# Minibinder mutations against a CarD-like/TRCF RNAP-interacting domain

The binder covers a surface of short strands, flanking loops and part of a helix on a CarD-like/TRCF RNAP-interacting domain-containing protein from Bacillota. The starting design is a helical minibinder of 81 residues.

Target sequence: MNKPSKSKEEKKDAPQFPTYKGKPLVRCGDVIYYGSMRDKYVIKLEIKSKKRVLDMDVADKVTIQLMYTDPDIRSRKQIVKSSIKDGLYLAMDIADAWLERALAE

Starting binder sequence: NEQLSIDQLLFLAFFIIQELEKKLDKASNKAEKKYLKPKIKKLRSLIKALIKNEEPDSEESKFTQKEILEMFAEFMEEEVQ

Predicted starting complex, target first:
């Protein structure tokens, strides 16, 4: 009998760090960071509102911010450009385009 | 139980400093500001050390991985309120 037992080690001391198109993508509640902090720029997404679709809460208005990563710059002064988009998928597409263009400079 | 990579710790420190600075901007209480400002300063130092691939337990970083994870967990608990 070779049935694997359920062994859940629920030791979650850190978030998992998935990638999207080869860059880190980390969601912390309504805030999503996309990109590496070792690069000059990173993307911050923030879910500003949600709507109900098929018994699920989905993102409605999402703010996209392209930010400098320099730790000596106050967070409010790190914002290079900002936009608001409808839905998380559109916001991610635009965020990826912004980040790719910024990192190619 | 696994030790985080330097890049994972860098991301966490960056996330935490952004959230602490947001709280600082909204703070009206002197006690809250006195609590937040030293943490933000220490996190800037930690981020600079992590960019150089230094461990968080170094004298310059002044934060441990455990402390970083505890701060992160506190923000996640606040999100459920």
């Amino acid at each position: 009998m070779n049935k694997p037992s359920k062994s859940k080690e629920e030791k979650k001391d850190a978030p998992q760090f998935p990638t999207y198109k080869g860059k880190p993508l980390v969601r912390c509640g309504d805030v999503i960071y996309y990109g590496s902090m070792r690069d000059k720029y990173v993307i911050k997404l923030e879910i500003k509102s949600k709507k109900r679709v098929l018994d699920m809460d989905v993102a409605d208005k999402v703010t996209i911010q392209l930010m400098y990563t320099d730790p000596d710059i106050r967070s409010r002064k790190q914002i290079v450009k900002s936009s608001i988009k409808d839905g998380l998928y559109l916001a991610m597409d635009i965020a990826d385009a912004w980040l790719e263009r910024a990192l190619a400079e | 139980n696994e030790q985080l990579s330097i890049d994972q710790l860098l991301f966490l420190a960056f996330f935490i400093i952004q959230e602490l600075e947001k709280k600082l901007d909204k703070a009206s209480n002197k006690a809250e500001k006195k609590y937040l400002k030293p943490k933000i300063k220490k996190l800037r130092s930690l981020i600079k050390a992590l960019i150089k691939n230094e461990e968080p337990d170094s004298e310059e970083s002044k934060f441990t991985q455990k402390e970083i994870l505890e701060m992160f967990a506190e923000f996640m608990e606040e999100e459920v309120q």

All structures and binding changes here come from computational prediction, not from experiment. Each variant is built on and compared with the baseline, the best design up to that point. Mutations are always in the binder, and the residues they contact belong to the target.

## Phe11Tyr and Arg44Met

Phe11, in the binder's first helix, packs against the target's Phe17, Val26, Tyr33 and Met37. Arg44, in the second helix, hydrogen-bonds to the backbone of Pro71. The double variant is predicted to bind more weakly.

Tyr11 gains hydrogen bonds to the Gly35 and Ser36 backbone but leaves Phe17, while Met44 touches Pro71 without the hydrogen bond. Either mutation could be responsible.

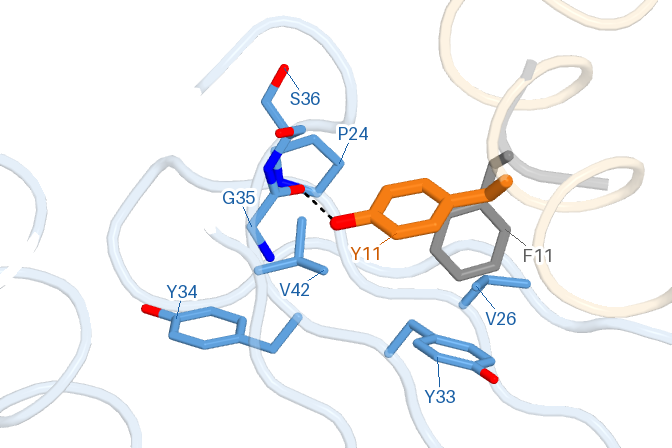
Phe11Tyr near target Tyr33, Gly35 and Ser36, with the old side chain gray, the new one orange and target residues blue. In every panel, a dashed line is a polar contact in that particular model; the text goes by what most predictions agree on, which may be fewer bonds.

## Leu10Lys

Leu10, in the first helix, rests against Met37. With lysine here, predicted affinity decreases.

Lys10 still reaches Met37, but binder Asp7 loses its salt bridge to Arg38. A positive charge probably sits poorly beside a methionine and an arginine.

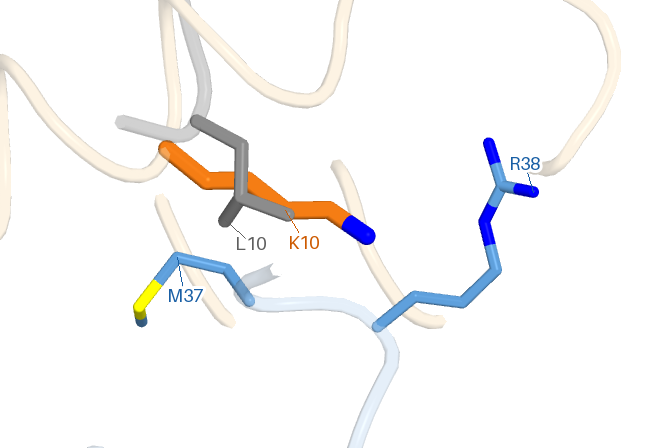
Leu10Lys with target Met37 and Arg38.

## Gln18Leu

From the first helix, Gln18 hydrogen-bonds to Ser75 and Gln78. The modelled interface deteriorates with leucine.

Leu18 packs against Tyr33, Met67 and Ser75, and binder Glu21 loses its salt bridge to Arg74. Nonpolar contact apparently does not repay the lost polar bonds.

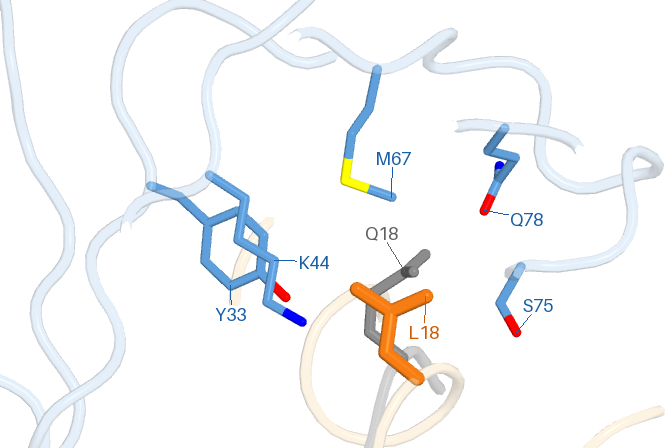
Gln18Leu among target Tyr33, Met67, Ser75 and Gln78.

## Ile51Leu

Ile51, in the second helix, makes a backbone hydrogen bond to Arg38. Leucine is predicted to stabilize the complex.

Leu51 keeps that bond and also packs against Arg38 and Pro71, perhaps because it branches farther from the backbone. Ile51Leu joins the baseline.

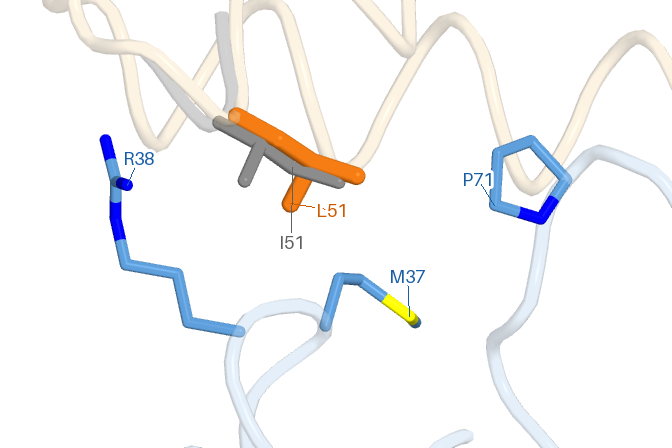
Ile51Leu with target Met37, Arg38 and Pro71.

## Asn53Tyr

Asn53, in the loop after the second helix, hydrogen-bonds to Arg38. Predicted affinity decreases sharply with tyrosine.

Tyr53 finds no lasting partner, and binder Leu51 stops packing against Arg38. The ring may be too bulky for a spot suited to a small polar group.

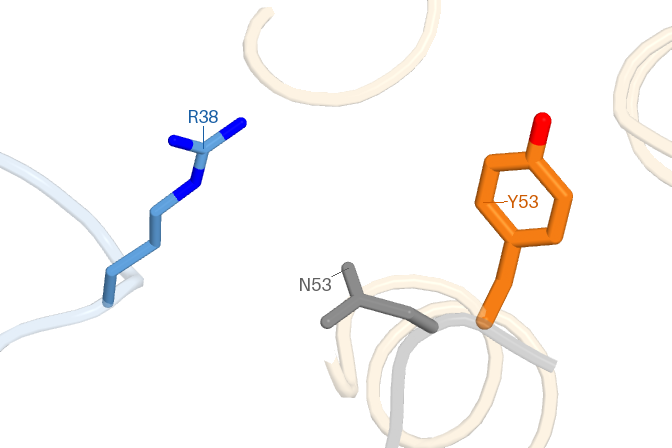
Asn53Tyr beside target Arg38.

## Glu79Asn

Glu79, in the binder's tail, only grazes Gly29 and Asp30. Asparagine leaves predicted affinity essentially unchanged.

Asn79 makes no consistent contact, which suggests that this position contributes little. The baseline keeps glutamate.

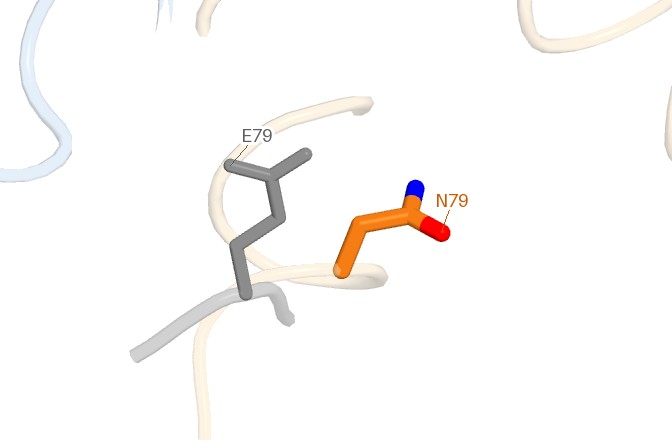
Glu79Asn, with the old binder overlaid on the new pose and no target residue near enough to show.

## Asp25Trp

Asp25, in the first helix, forms salt bridges with Arg74 and Arg76. The tryptophan variant is predicted to bind more weakly.

Trp25 lies against Arg76 but cannot replace either bridge. This positive patch seems to prefer an opposite charge to a large ring.

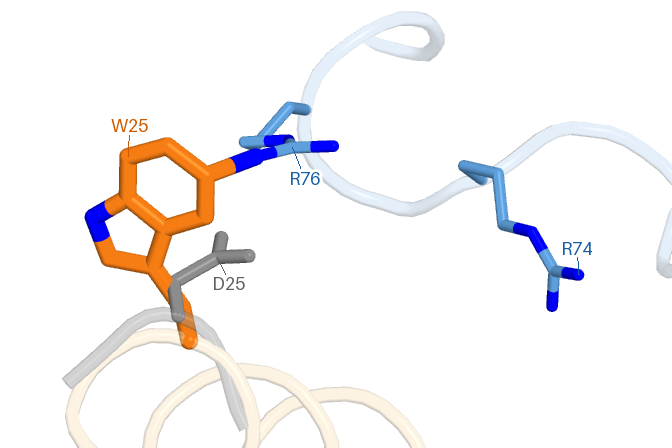
Asp25Trp facing target Arg74 and Arg76.

## Phe11Trp

In the baseline, Phe11 touches Phe17, Val26, Cys28, Tyr33 and Met37. Tryptophan is predicted to destabilize the complex.

Trp11 spreads across Tyr33 to Met37, reaches Val42 and hydrogen-bonds to the Gly35 backbone. However, binder Leu51 and Asn53 lose their hydrogen bonds to Arg38, so the larger ring may disturb neighboring contacts.

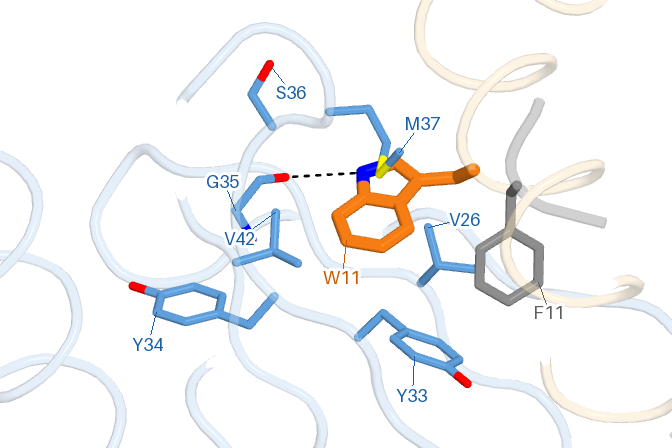
Phe11Trp against target Val26, Tyr33, Gly35, Met37 and Val42.

## Leu51Ile and Glu79Asp

Leu51 packs against Arg38 and Pro71, while Glu79 lies at the fringe near Gly29 and Asp30. Together, the mutations leave the modelled interface about as good as before.

Ile51 retains the backbone hydrogen bond and touches Pro71, and Asp79 has no stable partner. This tempers the earlier predicted advantage of leucine, though Leu51 stays in the baseline.

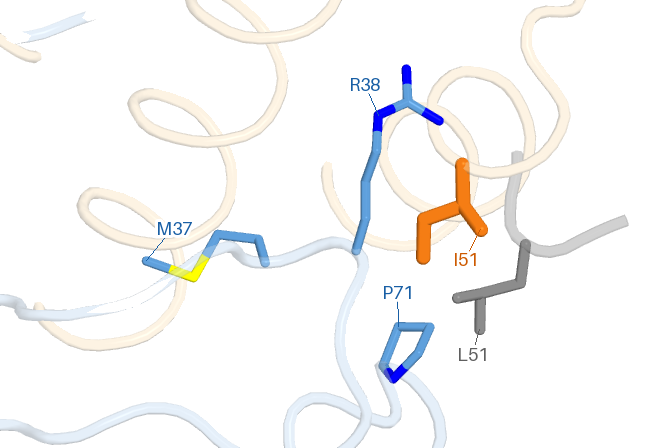
Leu51Ile with target Met37, Arg38 and Pro71.

## Phe72Leu and Met76Leu

Phe72, in the third helix, and Met76, just beyond it, both lean on Cys28. Predicted affinity decreases with the two leucines.

Neither maintains contact with the target. Losing the packing around Cys28 may be the cause, but this variant cannot separate the two mutations.

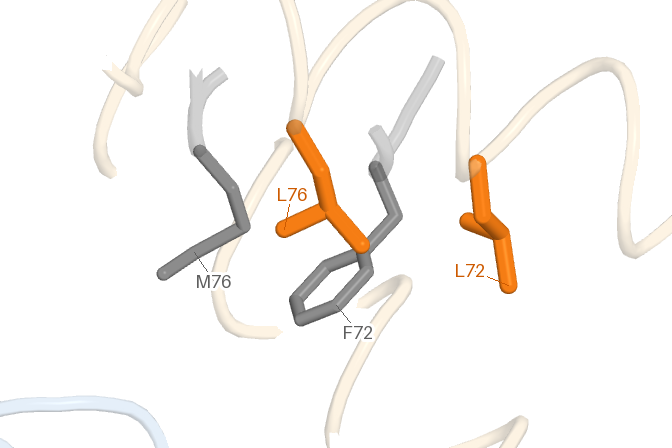
Phe72Leu and Met76Leu, with the old binder overlaid on the new pose and no target residue within range.

## Phe72His

Here Phe72, which touches Cys28, is mutated alone. The variant is predicted to bind about as tightly as the baseline.

His72 contacts Pro15 instead, so phenylalanine's contact with Cys28 appears dispensable. The mutation is not kept.

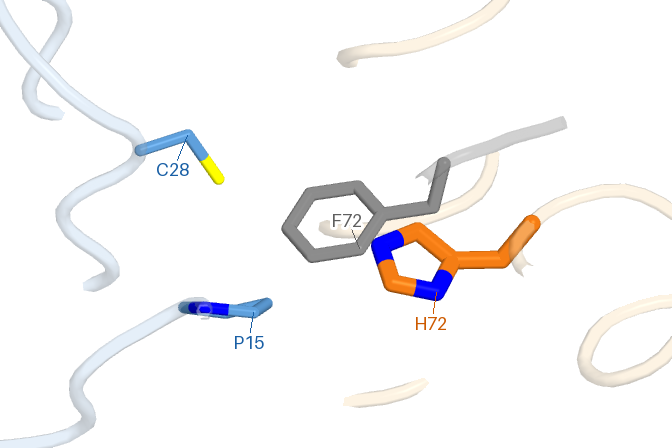
Phe72His with target Pro15 and Cys28.

## Arg44Glu

Arg44 hydrogen-bonds to the Pro71 backbone, close to the similarly charged Arg74. On reversing its charge, the modelled interface deteriorates.

The binder shifts, and Glu44 touches Pro71 near the negative Asp72. Like methionine, glutamate cannot donate the hydrogen bond, a likely cost alongside the new repulsion.

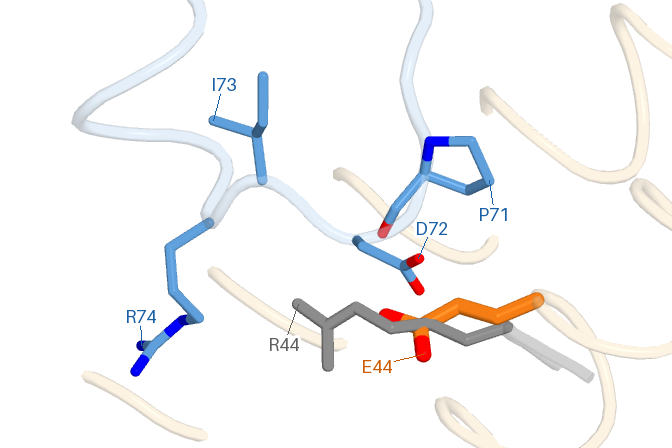
Arg44Glu near target Pro71, Asp72 and Arg74.

## Glu79Asp

Glu79, which brushes Gly29 and Asp30, is now shortened on its own. Predicted affinity hardly changes.

Like asparagine, Asp79 has no persistent contact, again pointing to a tolerant position. The baseline is unchanged.

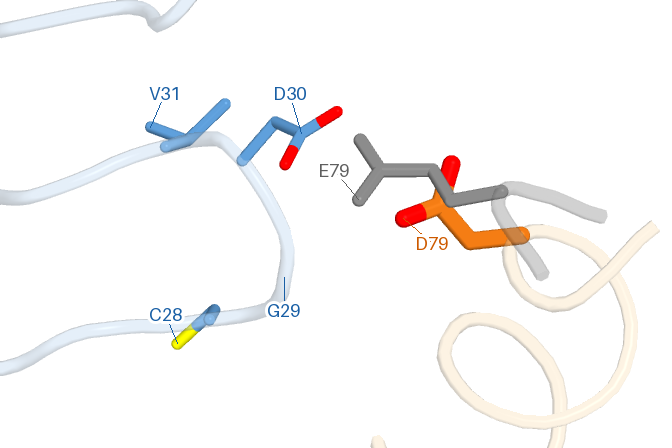
Glu79Asp near target Gly29 and Asp30.

## Asp7Ile

Asp7, early in the first helix, forms a salt bridge with Arg38. The isoleucine variant is predicted to bind more tightly.

The binder settles differently: Ile7 packs against Phe17 and Pro24, while binder Phe11 moves toward Gly35 and Ser36. Covering this nonpolar patch seems to outweigh the lost bridge. Asp7Ile is carried forward.

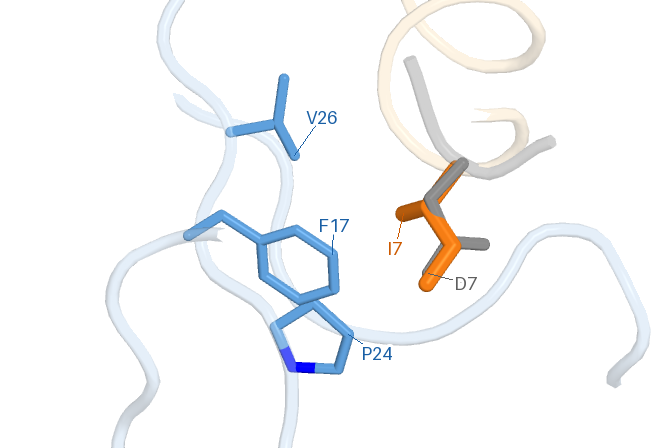
Asp7Ile with target Phe17, Pro24 and Val26, the old binder overlaid on the new pose.

## Phe14Trp

Phe14, midway along the first helix, sits against Tyr33, Met37, Met67 and Gln78. Tryptophan is predicted to destabilize the complex severely.

Trp14 keeps those partners and adds Val42 and a hydrogen bond to Gln78, although binder Ile7 loses Phe17. The contacts do not explain so large a drop, and crowding is only a possibility.

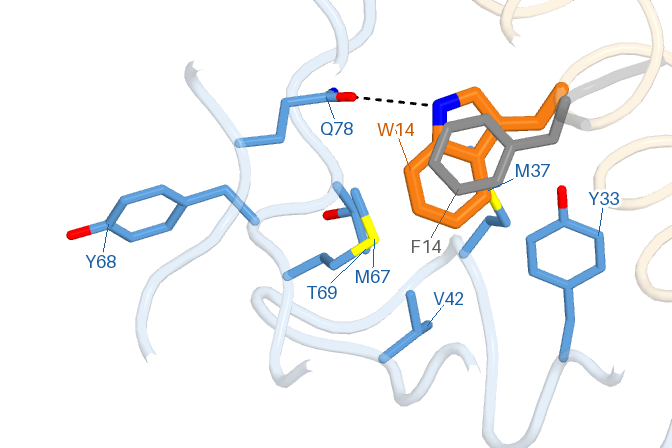
Phe14Trp among target Tyr33, Met37, Val42, Met67 and Gln78.

## Ile17Tyr

Ile17, also in the first helix, makes only marginal contact with Ser75. With tyrosine, the modelled interface deteriorates markedly.

Tyr17 merely skims Pro71, Ile73, Ser75 and Gln78. Binder Glu21 loses its hydrogen bond to the Ser75 backbone and Phe14 leaves Met67, so the ring may wedge the surfaces apart.

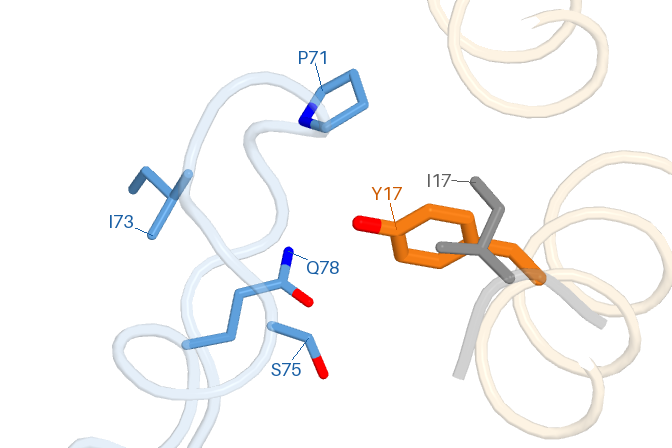
Ile17Tyr near target Pro71, Ile73, Ser75 and Gln78.

## Phe15His and Phe72Lys

Phe15, in the first helix, packs against Cys28, Val31 and Tyr33, while Phe72 has no regular contact in this baseline. Predicted affinity increases for the pair.

His15 preserves the packing and adds a hydrogen bond to Tyr33. Lys72 stays clear of the target, but binder Met76 and Glu78 now touch Cys28 and Gly29. The hydrogen bond is a plausible contributor, yet neither mutation is tested alone. Both enter the baseline.

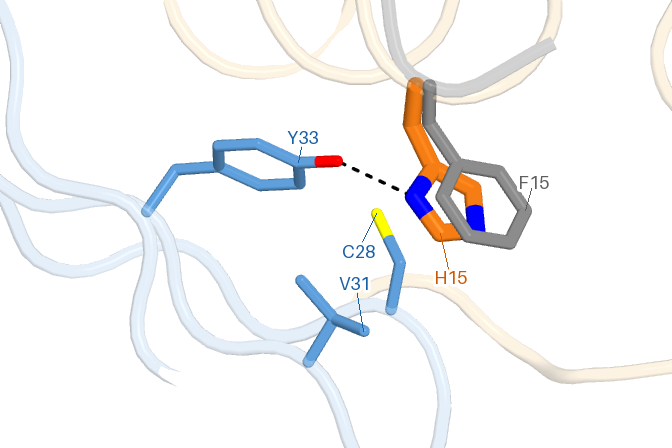
Phe15His against target Cys28, Val31 and Tyr33.

## Ile7Val

Ile7 covers Phe17 and Pro24. Valine makes no appreciable difference to predicted affinity.

Val7 reaches the same two residues, suggesting that either branched nonpolar side chain suffices. Isoleucine remains.

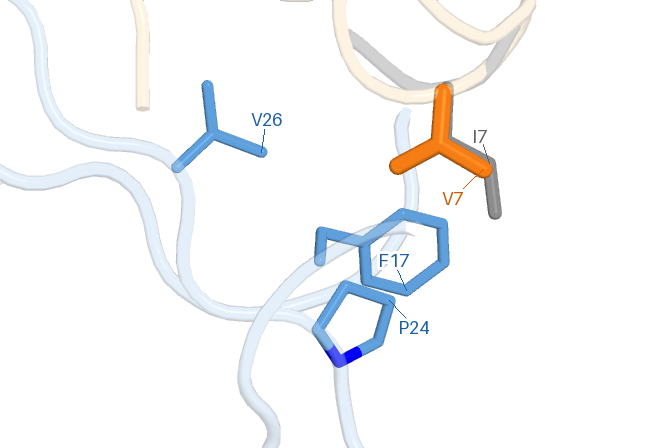
Ile7Val with target Phe17, Pro24 and Val26.

## Phe11Ile

Phe11 now contacts Val26, Tyr33, Gly35, Ser36, Met37 and Val42. With isoleucine, the modelled interface holds roughly level.

Ile11 keeps only Val26, Tyr33 and Met37. Packing on these may be what matters, since the larger tyrosine and tryptophan bring no predicted benefit in their variants. Phe11 is retained.

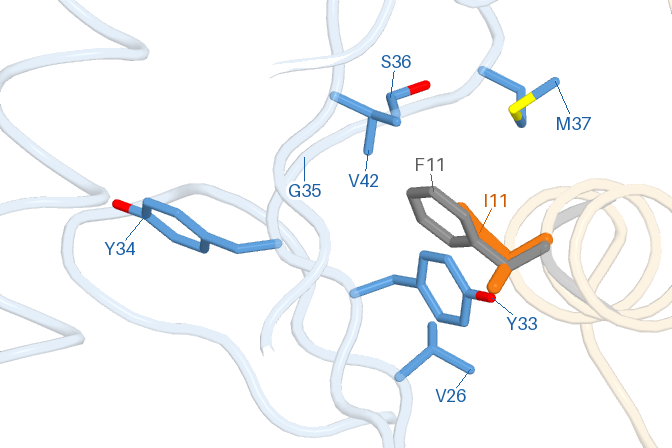
Phe11Ile with target Val26, Tyr33 and Met37.

## The best design

The best design carries Asp7Ile, Phe15His, Ile51Leu and Phe72Lys. It is predicted to bind much more tightly than the starting design, and its interface is modelled with confidence.

Final binder sequence: NEQLSIIQLLFLAFHIIQELEKKLDKASNKAEKKYLKPKIKKLRSLIKALLKNEEPDSEESKFTQKEILEMKAEFMEEEVQ

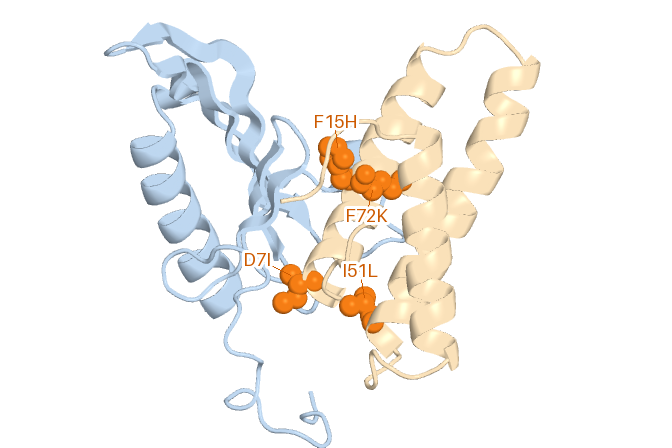
The final complex, with the target pale blue, the binder pale orange and the side chains that differ from the start as orange spheres.

## What the predictions favor

The binder's first helix carries most of the interface. The predictions favor isoleucine or valine at position 7 against the target's Phe17 and Pro24, and leucine at 10 against Met37. Around the target's Tyr33, they favor phenylalanine or isoleucine at 11 and phenylalanine at 14. Histidine at 15 combines packing with a hydrogen bond, though its support comes only from a double mutation.

Farther along, the target calls for polar partners: binder Gln18 and Glu21 for hydrogen bonds around Ser75, and Asp25 opposite Arg76. In and after the second helix, the predictions favor Arg44 for the target's Pro71 backbone, Asn53 near Arg38 and, less firmly, Leu51. Position 79 and single changes at 72 appear more forgiving.

The mutations to avoid are bulkier aromatics at 11, 14, 17, 25 and 53, lysine at 10, leucine at 18, glutamate at 44 and paired leucines at 72 and 76. On this surface, extra contacts alone do not ensure tighter predicted binding.